# An antibody Fv against a bacterial DUF1844 domain-containing protein

The target, a DUF1844 domain-containing protein: MLVSYLSTTAMFQLGLLPGPGGERISPDLANARRTIDLLGVLERKTCGNLTAEEAQLLDDVLADLRMGYVEMENRLAKKRK

The starting Fv, numbered sequentially along each chain: VH: EVQLQQSGAELVKPGASVKLSCTASGFTYTTYYSHWVKQRPEQGLEWIGRINSSNGKTKYDPKFQGKATITADTSSNSAYLQLSSLTSEDTAVYYCSRSLPLSFFGYWGQGTLVTVSA VL: DIQMTQSPSSLSASLGGKVTITCKASQDVQIWFAWYQHKPGKGPRLLIHYTSILEPGIPSRFSGSGSGRDYSFSISNLEPEDIATYYCLQRNFLSTFGGGTKLEIK

Predicted structure:
């Protein structure tokens, strides 16, 4: 539940999901980074207290979000002079 | 334009192994997943597994653990599927696909027919 | 692992009509849900991702909706080119396709 909430929040902050009315949401890389980092803290604080499947899911979610962050960062860098 | 080009059809005997390839052209992303998908004759699509291009980690559907091995060679922009101990149940068309982070299977190869026959 | 129950397995409809296909996931898959079109001799084609978002170039007569475990996909104003097999996909944990729905136009 908490992992899903933070993942979805990061998705909005990365500009990958439309707003409630279908409007585009501008990427907010600073807050996306903070949200992803918070998931990283969650991983560290739960280390050794998760089932193998839970630990693998969290690792996969973090890898996916971190890679998505870098991809969006690269896209925005290409738009600058 | 992005194209995923798969290796040609295979006719193999039971008990053998086969290695299929999938090479991308026009695909310039450095961070992505490569997937393999099976379709038996007159059957639906089955996800086999994936490999993460950044760290080489693989994930498989439990049904393919021990049957399938997915590898990649990023320098040649290629991914591979090895199928071992072939049986008639492995006769199928095999598709490669790629997805970007946080995304879905948006890039697909043309499929490779593998026929396992005595 | 997540099971996907897609219904119906086949259906037949008239040109200009509307069809609806459903998928039920064994677990909540949230936004990590998509619909694909597959025609013989070609790789599958992504139609809808993030449950309801059309891919660029996909006509608006295709639509998707759902949340939690229950998802649906509709094609309105059916055209001959829509003859295909349609699949749902989840990617919340690993990936799982539904069993497929073969659409014929009578």
């Amino acid at each position: 539940m908490l992992v899903s909430y933070l993942s979805t929040t990061a998705m909005f902050q990365l500009g990958l999901l439309p707003g409630p009315g279908g409007e585009r949401i501008s990427p907010d890389l600073a807050n996306a980074r903070r949200t992803i980092d918070l998931l990283g803290v969650l991983e560290r604080k739960t280390c050794g207290n998760l089932t193998a499947e839970e630990a693998q899911l969290l690792d996969d979610v973090l890898a996916d979000l971190r890679m998505g962050y870098v991809e969006m960062e690269n896209r925005l860098a290409k738009k600058r002079k | 334009e992005v194209q995923l080009q798969q290796s040609g059809a295979e006719l193999v005997k039971p008990g053998a192994s086969v290695k299929l390839s999938c090479t991308a052209s026009g695909f310039t992303y450095t961070t992505y997943y490569s997937h393999w998908v099976k379709q038996r004759p007159e059957q639906g699509l089955e996800w086999i597994g994936r490999i993460n291009s950044s760290n080489g980690k693989t994930k498989y559907d439990p049904k393919f653990q021990g049957k399938a091995t997915i590898t990649a060679d990023t320098s040649s922009n290629s991914a591979y599927l090895q199928l071992s101990s072939l049986t008639s149940e492995d006769t199928a068309v095999y598709y490669c696909s790629r997805s970007l982070p946080l995304s879905f299977f948006g890039y697909w190869g043309q499929g490779t027919l593998v026929t396992v026959s005595a | 692992d997540i099971q996907m129950t897609q219904s119906p397995s086949s259906l037949s409809a008239s040109l200009g009509g509307k069809v609806t296909i459903t998928c039920k996931a064994s677990q909540d898959v949230q936004i990590w849900f998509a619909w694909y079109q597959h025609k013989p001799g070609k790789g599958p084609r992504l139609l809808i991702h993030y449950t309801s978002i059309l891919e660029p170039g996909i006509p608006s007569r295709f639509s998707g909706s759902g949340s939690g475990r229950d998802y649906s996909f509709s094609i309105s104003n059916l055209e001959p080119e829509d003859i295909a097999t349609y699949y749902c996909l989840q990617r919340n944990f690993l990936s799982t396709f539904g069993g497929g729905t073969k659409l014929e136009i009578k």

All structures and outcomes here are computed rather than measured, so every statement about binding is a prediction from a modelled interface.

## Around target M67 and L57

Step 1 makes VH S54V in CDR-H2, where the serine only grazes target M67. The modelled interface improves, and this design becomes the baseline. Valine packs against M67, probably offering the methionine a better nonpolar partner, and VH T31 gains a hydrogen bond to target E71.

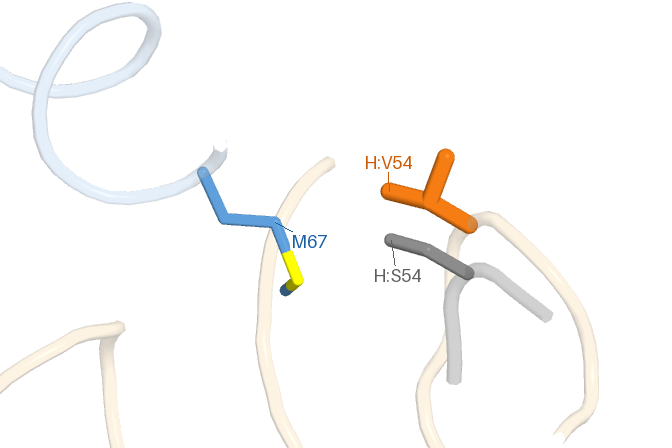
VH S54V beside target M67, with the old side chain gray, the new one orange and target residues blue. Only one of the repeated predictions is pictured each time, with dashes for its possible hydrogen bonds; the text counts only contacts that most of the models share.

Step 2 combines VH Y33H, VH L100D and VL Q30F. The tyrosine hydrogen-bonds to target D64 and packs against D64 and M67, the leucine brushes target R75, and the glutamine hydrogen-bonds to target S4. Predicted binding weakens sharply. No reliable pose emerges, so contacts cannot identify the cause.

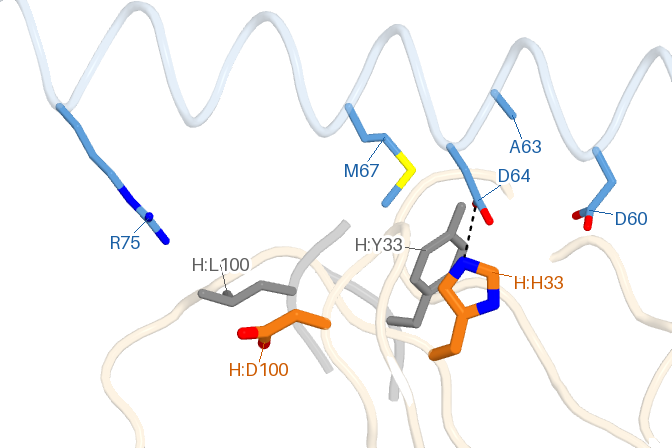
VH Y33H and L100D with target D64, M67 and R75.

Step 3 pairs VL Q30S, at the hydrogen bond to target S4, with VL N92Y, where asparagine scarcely reaches target L57. The pair is predicted to stabilize the complex and is carried forward. Tyrosine now rests on L57, while serine only skims target S4 and T8. The added packing plausibly outweighs the lost bond, though neither edit is tested alone.

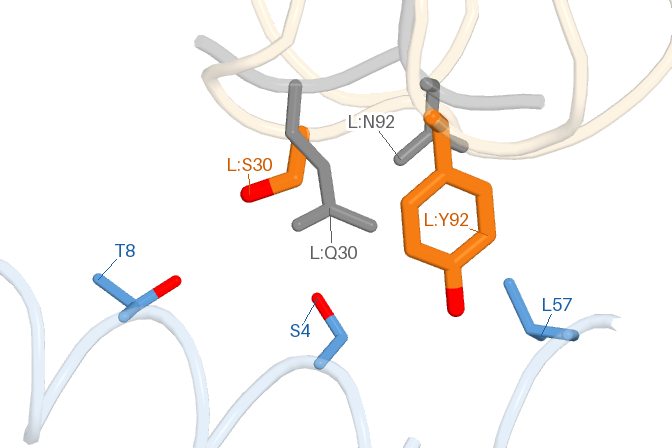
VL Q30S and N92Y with target S4, T8 and L57.

## CDR-H1 and the VL loops

Step 4, VH Y29R, replaces a ring lying against target E71. Predicted binding is essentially unchanged, and the baseline stays. Arginine forms a salt bridge with E71 but also approaches target R75, so attraction and repulsion may cancel.

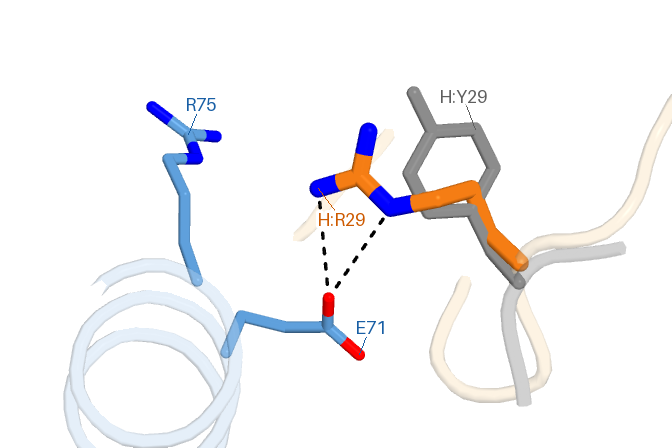
VH Y29R with target E71 and R75.

Step 5 makes VH Y29K, VL Y50V and VL Y92S. These tyrosines touch target E71, target M11 and L17, and target L57, respectively. The modelled interface deteriorates greatly. Lysine pairs with E71, but valine keeps only L17 and serine hardly meets L57. One salt bridge probably cannot repay so much lost packing.

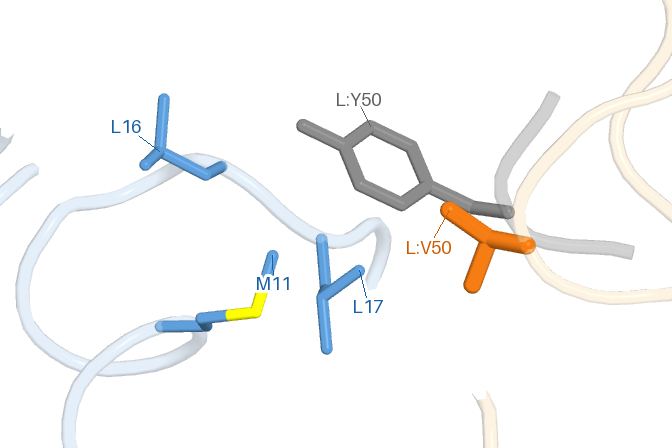
VL Y50V with target M11, L16 and L17.

Step 6 tries VH S34D, at a position with no stable target contact. The prediction holds level, and the edit is not kept. Aspartate also stays clear of the target. Elsewhere, VL Y92 gains packing with target S4 while VH P101 loses target G68, perhaps an even trade.

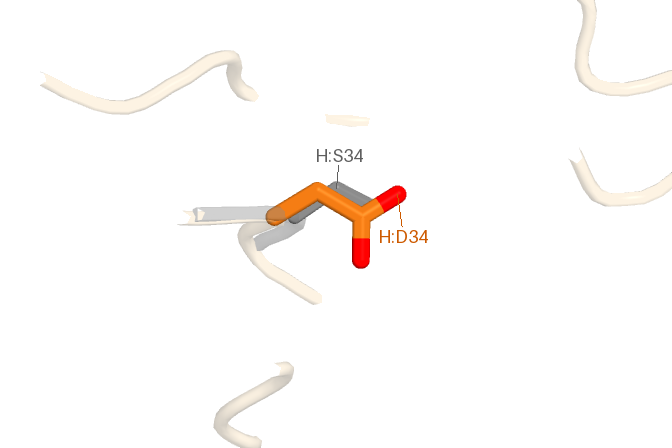
VH S34D, with no target residue near enough to draw.

Step 7 joins VL Y92F, at the ring against target L57, with VL L94E, where leucine brushes target Q56. Together they are predicted to weaken binding. Phenylalanine packs against target S4 instead, glutamate finds no partner, and VL F93 loses target E53 and Q56. The missing hydroxyl could be responsible, as could the negative charge near an acidic helix.

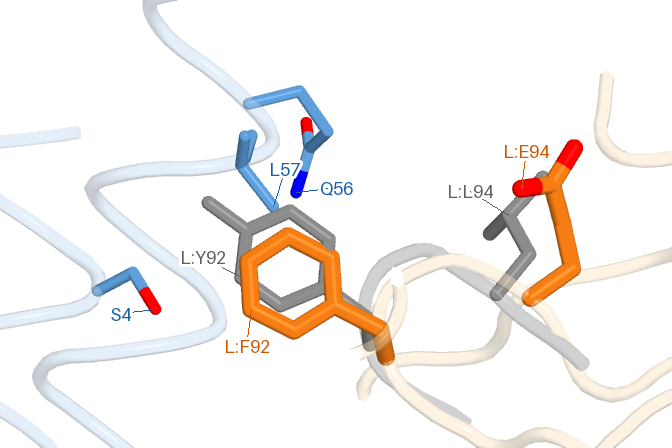
VL Y92F and L94E with target S4, Q56 and L57.

## CDR-H3 and the nonpolar VL contacts

Step 8 introduces VH T31S, VH L102P and VL L94I. The threonine touches target M67, and VL L94 grazes target Q56. VH L102 nestles among target M11, L16, D64, L65 and G68, its backbone hydrogen-bonded to D64. The edits are predicted to destabilize the complex severely, and the Fv cannot be placed with confidence. Proline is a reasonable suspect because it restricts the backbone and lacks an amide hydrogen, but its effect is not isolated.

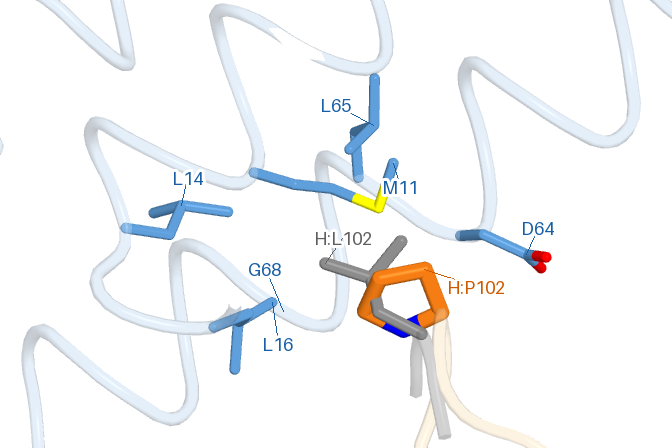
VH L102P with target M11, L16, D64, L65 and G68.

Step 9 is VH P101R, where proline lies against target M67 and G68. Predicted binding falls steeply, with no dependable pose. A long, charged side chain may not fit so close to the helix, or the loop may need proline's rigidity.

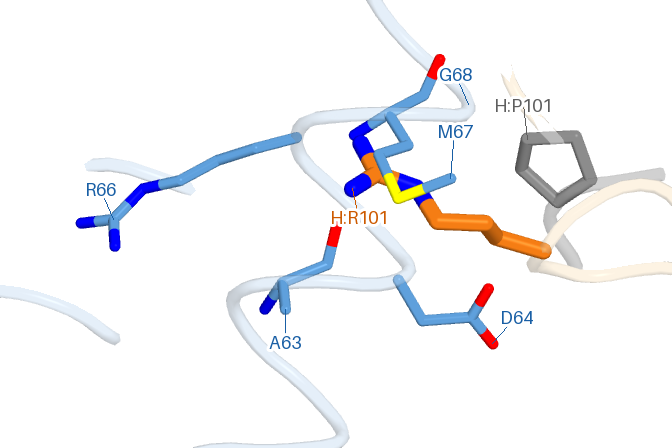
VH P101R laid onto the baseline's pose, near target D64, M67 and G68.

Step 10, VL I31M, changes a CDR-L1 residue packed against target M11 and L17. The modelled interface deteriorates. Methionine makes no lasting contact, although VL S30 gains a hydrogen bond to target S4. The stiffer, branched isoleucine probably sits more securely on this nonpolar patch.

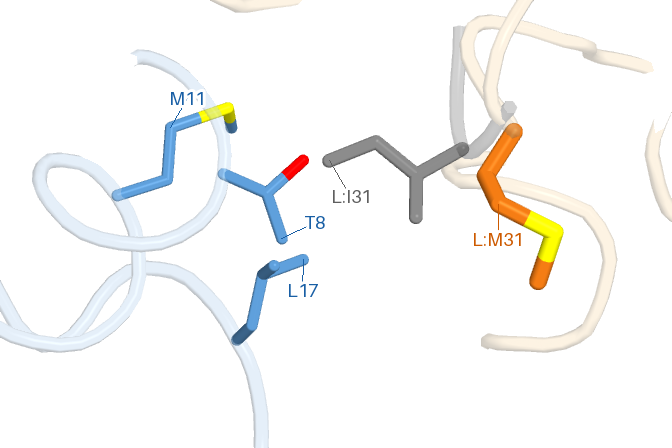
VL I31M with target T8, M11 and L17.

Step 11 tests VL Y92L at the contact with target L57. This edit is predicted to destabilize the complex. Leucine still touches L57, but VL F93 again loses target E53 and Q56, suggesting that tyrosine helps position its neighbour.

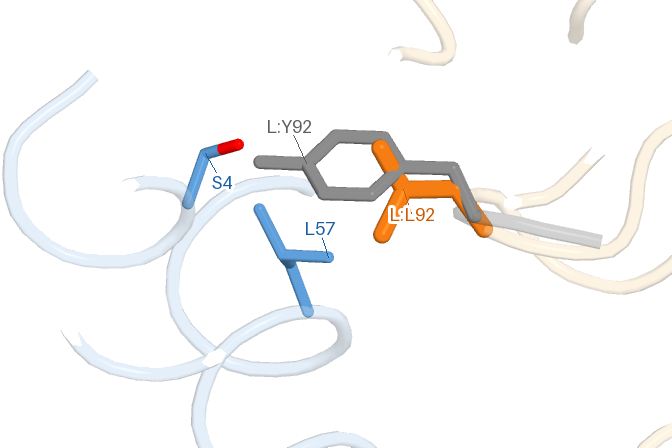
VL Y92L with target S4 and L57.

Step 12 combines VH L102A, in the pocket by target M11 and L65, with VL Y92H and VL F93S. Both original rings touch target L57, and the phenylalanine also covers target E53 and Q56. A large loss of binding is predicted. Alanine retains only M11 and the backbone bond to target D64. Histidine and serine keep L57, but serine trades its other contacts for a hydrogen bond to target D60. Reduced nonpolar burial is the likely cost.

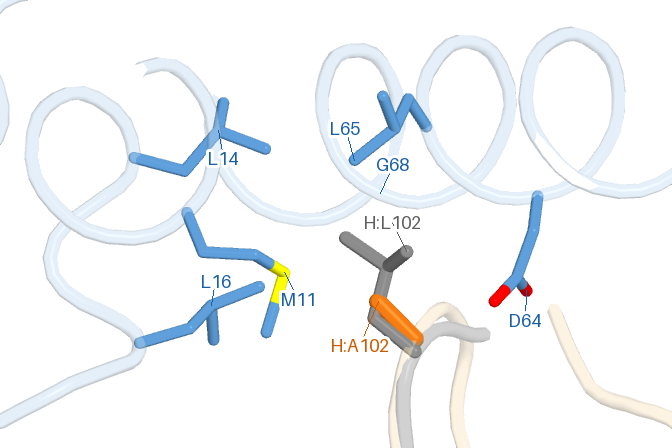
VH L102A with target M11, L16, D64 and L65.

Step 13 makes VL Y92W, again replacing the ring on target L57. The modelled interface is about as good as before, so tyrosine stays. Tryptophan reaches target V3, S4, S7, L57 and V61, and the contacts do not explain why this broader packing brings no gain.

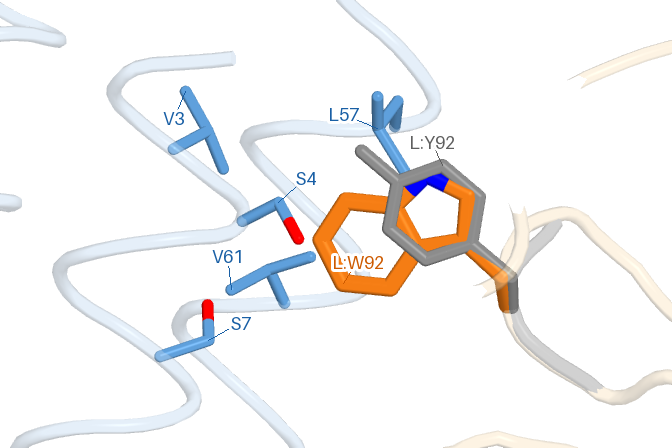
VL Y92W with target V3, S4, S7, L57 and V61.

Step 14 brings together VH N55D, VH L102V and VL F93Y. The asparagine has no regular partner, the leucine fills the pocket by target M11, and the phenylalanine covers target E53, Q56 and L57. Predicted stability hardly moves, and the baseline stands. Aspartate remains out of contact, and tyrosine preserves the ring's packing. Valine loses target L16 and G68 but keeps M11, D64, L65 and the backbone bond, which may be enough.

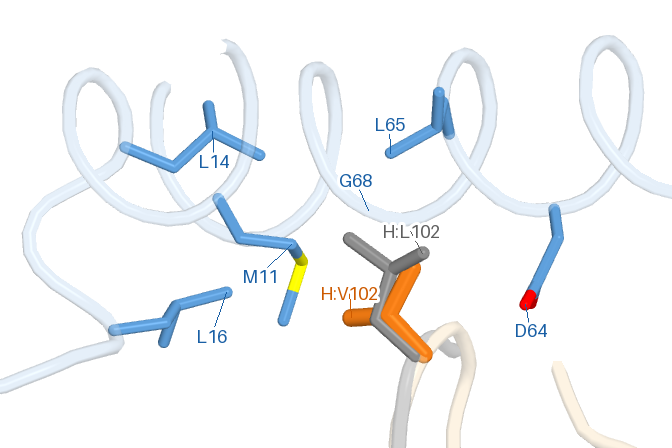
VH L102V with target M11, L16, D64 and L65.

## Along the target's acidic helix

Step 15 makes VH Y29R, VL T51I and VL L94G. The tyrosine rests on target E71, the threonine has no persistent contact, and the leucine skims target Q56. The combination is predicted to strengthen binding and becomes the baseline. Arginine forms a salt bridge with E71, this time without a close approach to target R75. Neither new VL residue engages the target, but VL Y92 gains a hydrogen bond to target S4. Since VH Y29R alone is neutral, the VL edits probably contribute indirectly, perhaps by letting CDR-L3 settle differently.

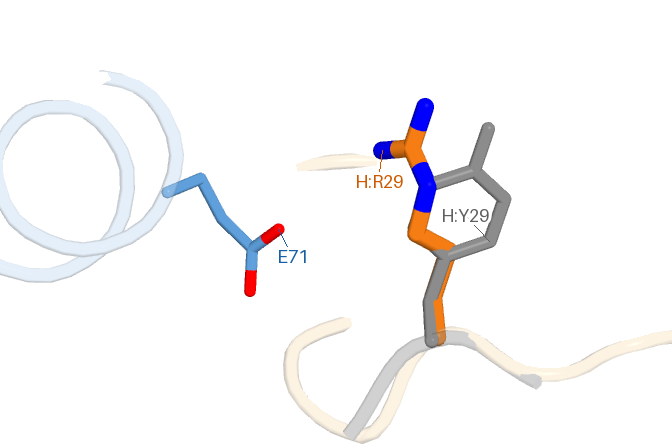
VH Y29R with target E71.

Step 16 applies VH P101A, VL R91M and VL F93L. The proline touches target M67, the arginine forms a salt bridge with target D64, and the phenylalanine spans target E53, Q56 and L57. The modelled interface deteriorates markedly. Alanine keeps M67, but methionine loses the target and leucine merely grazes E53. The VL Y92 bond to target S4 also disappears. The lost salt bridge and ring packing are the likeliest causes.

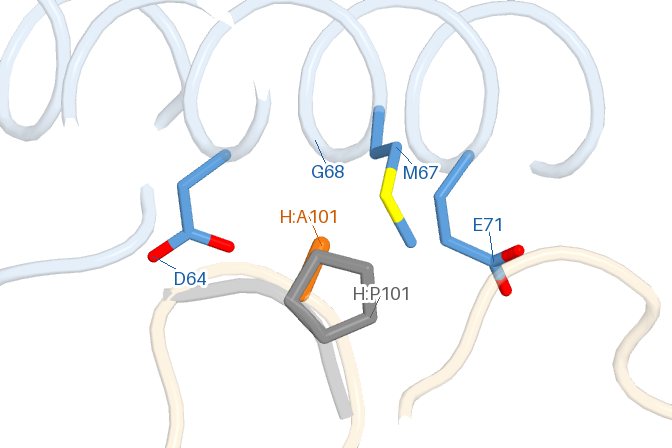
VH P101A with target D64, M67, G68 and E71.

Step 17 pairs VH R50N, at a salt bridge with target D60, with VL F93K, at the ring over target E53, Q56 and L57. Binding is predicted to be far weaker, and the pose is uncertain. Asparagine cannot form a salt bridge and lysine lacks a flat nonpolar face, so either edit could contribute.

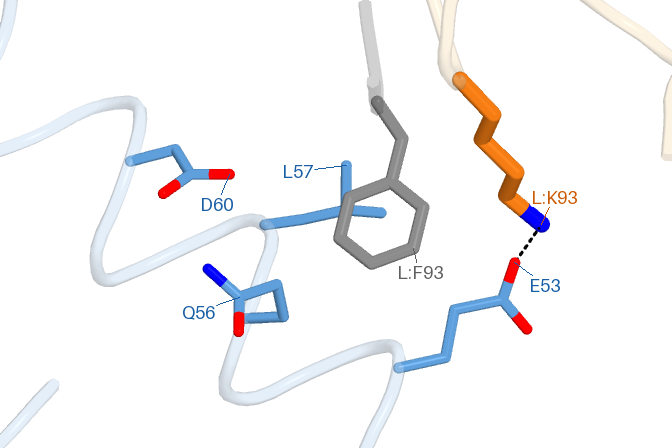
VL F93K with target E53, Q56, L57 and D60.

Step 18 makes VH Y33W and VH L102H. Both original residues hydrogen-bond to target D64, with tyrosine also against target M67 and leucine in its pocket. The pair is predicted to destabilize the complex substantially. Tryptophan keeps the old contacts and adds target A63, while histidine adds a bond to D64 but loses target G68. VL I31 and Y50 lose target M11, and VL I53 loses target P18. The rings may displace VL, and burying polar histidine may add a penalty.

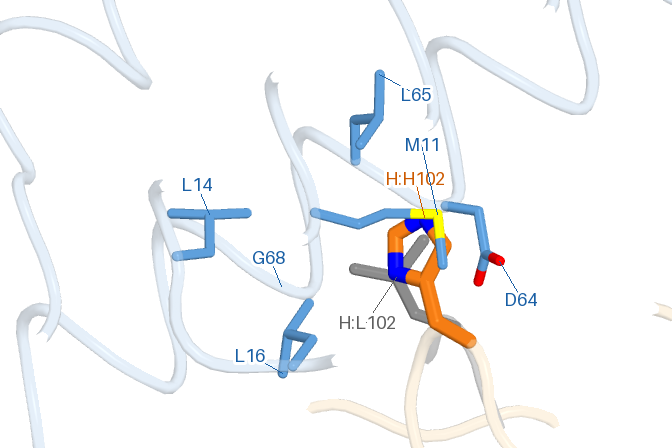
VH L102H with target M11, L16, D64 and L65.

## The whole interface

The best design comes from step 15 and carries VH Y29R and S54V with VL Q30S, T51I, N92Y and L94G. Its interface is modelled with confidence, and its predicted binding is far better than at the start.

Its sequence: VH: EVQLQQSGAELVKPGASVKLSCTASGFTRTTYYSHWVKQRPEQGLEWIGRINSVNGKTKYDPKFQGKATITADTSSNSAYLQLSSLTSEDTAVYYCSRSLPLSFFGYWGQGTLVTVSA VL: DIQMTQSPSSLSASLGGKVTITCKASQDVSIWFAWYQHKPGKGPRLLIHYISILEPGIPSRFSGSGSGRDYSFSISNLEPEDIATYYCLQRYFGSTFGGGTKLEIK

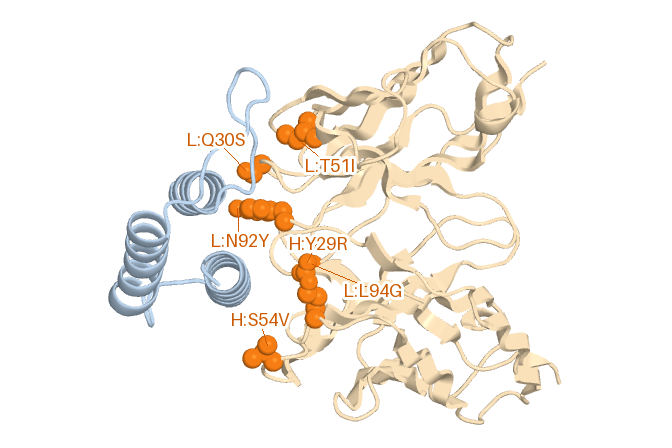
The final complex, with the target pale blue, the binder pale orange and the changed side chains as orange spheres.

The predictions favor an aliphatic side chain at VH 102, leucine or possibly valine, packed by target M11 and L65 with its backbone bonded to D64. Around it, they favor VH Y33, V54 and P101 against target M67, and VL I31, W32 and Y50 over the target's M11 and L17 patch. Target L57 is best served by aromatic rings: tyrosine or tryptophan at VL 92, and phenylalanine or perhaps tyrosine at VL 93.

The favored design also meets the acidic helix with positive charges: VL R91 at target D64, VH R50 and K59 at target D60, VH K57 at target D59, and VH R29 at target E71, although that last pairing brings no gain alone.

The predictions argue against arginine at VH 101, methionine at VL 31 and leucine at VL 92. Less directly, the combined edits warn against proline, alanine or histidine at VH 102, stripping the VL aromatic rings, and removing the salt bridges to target D60 and D64.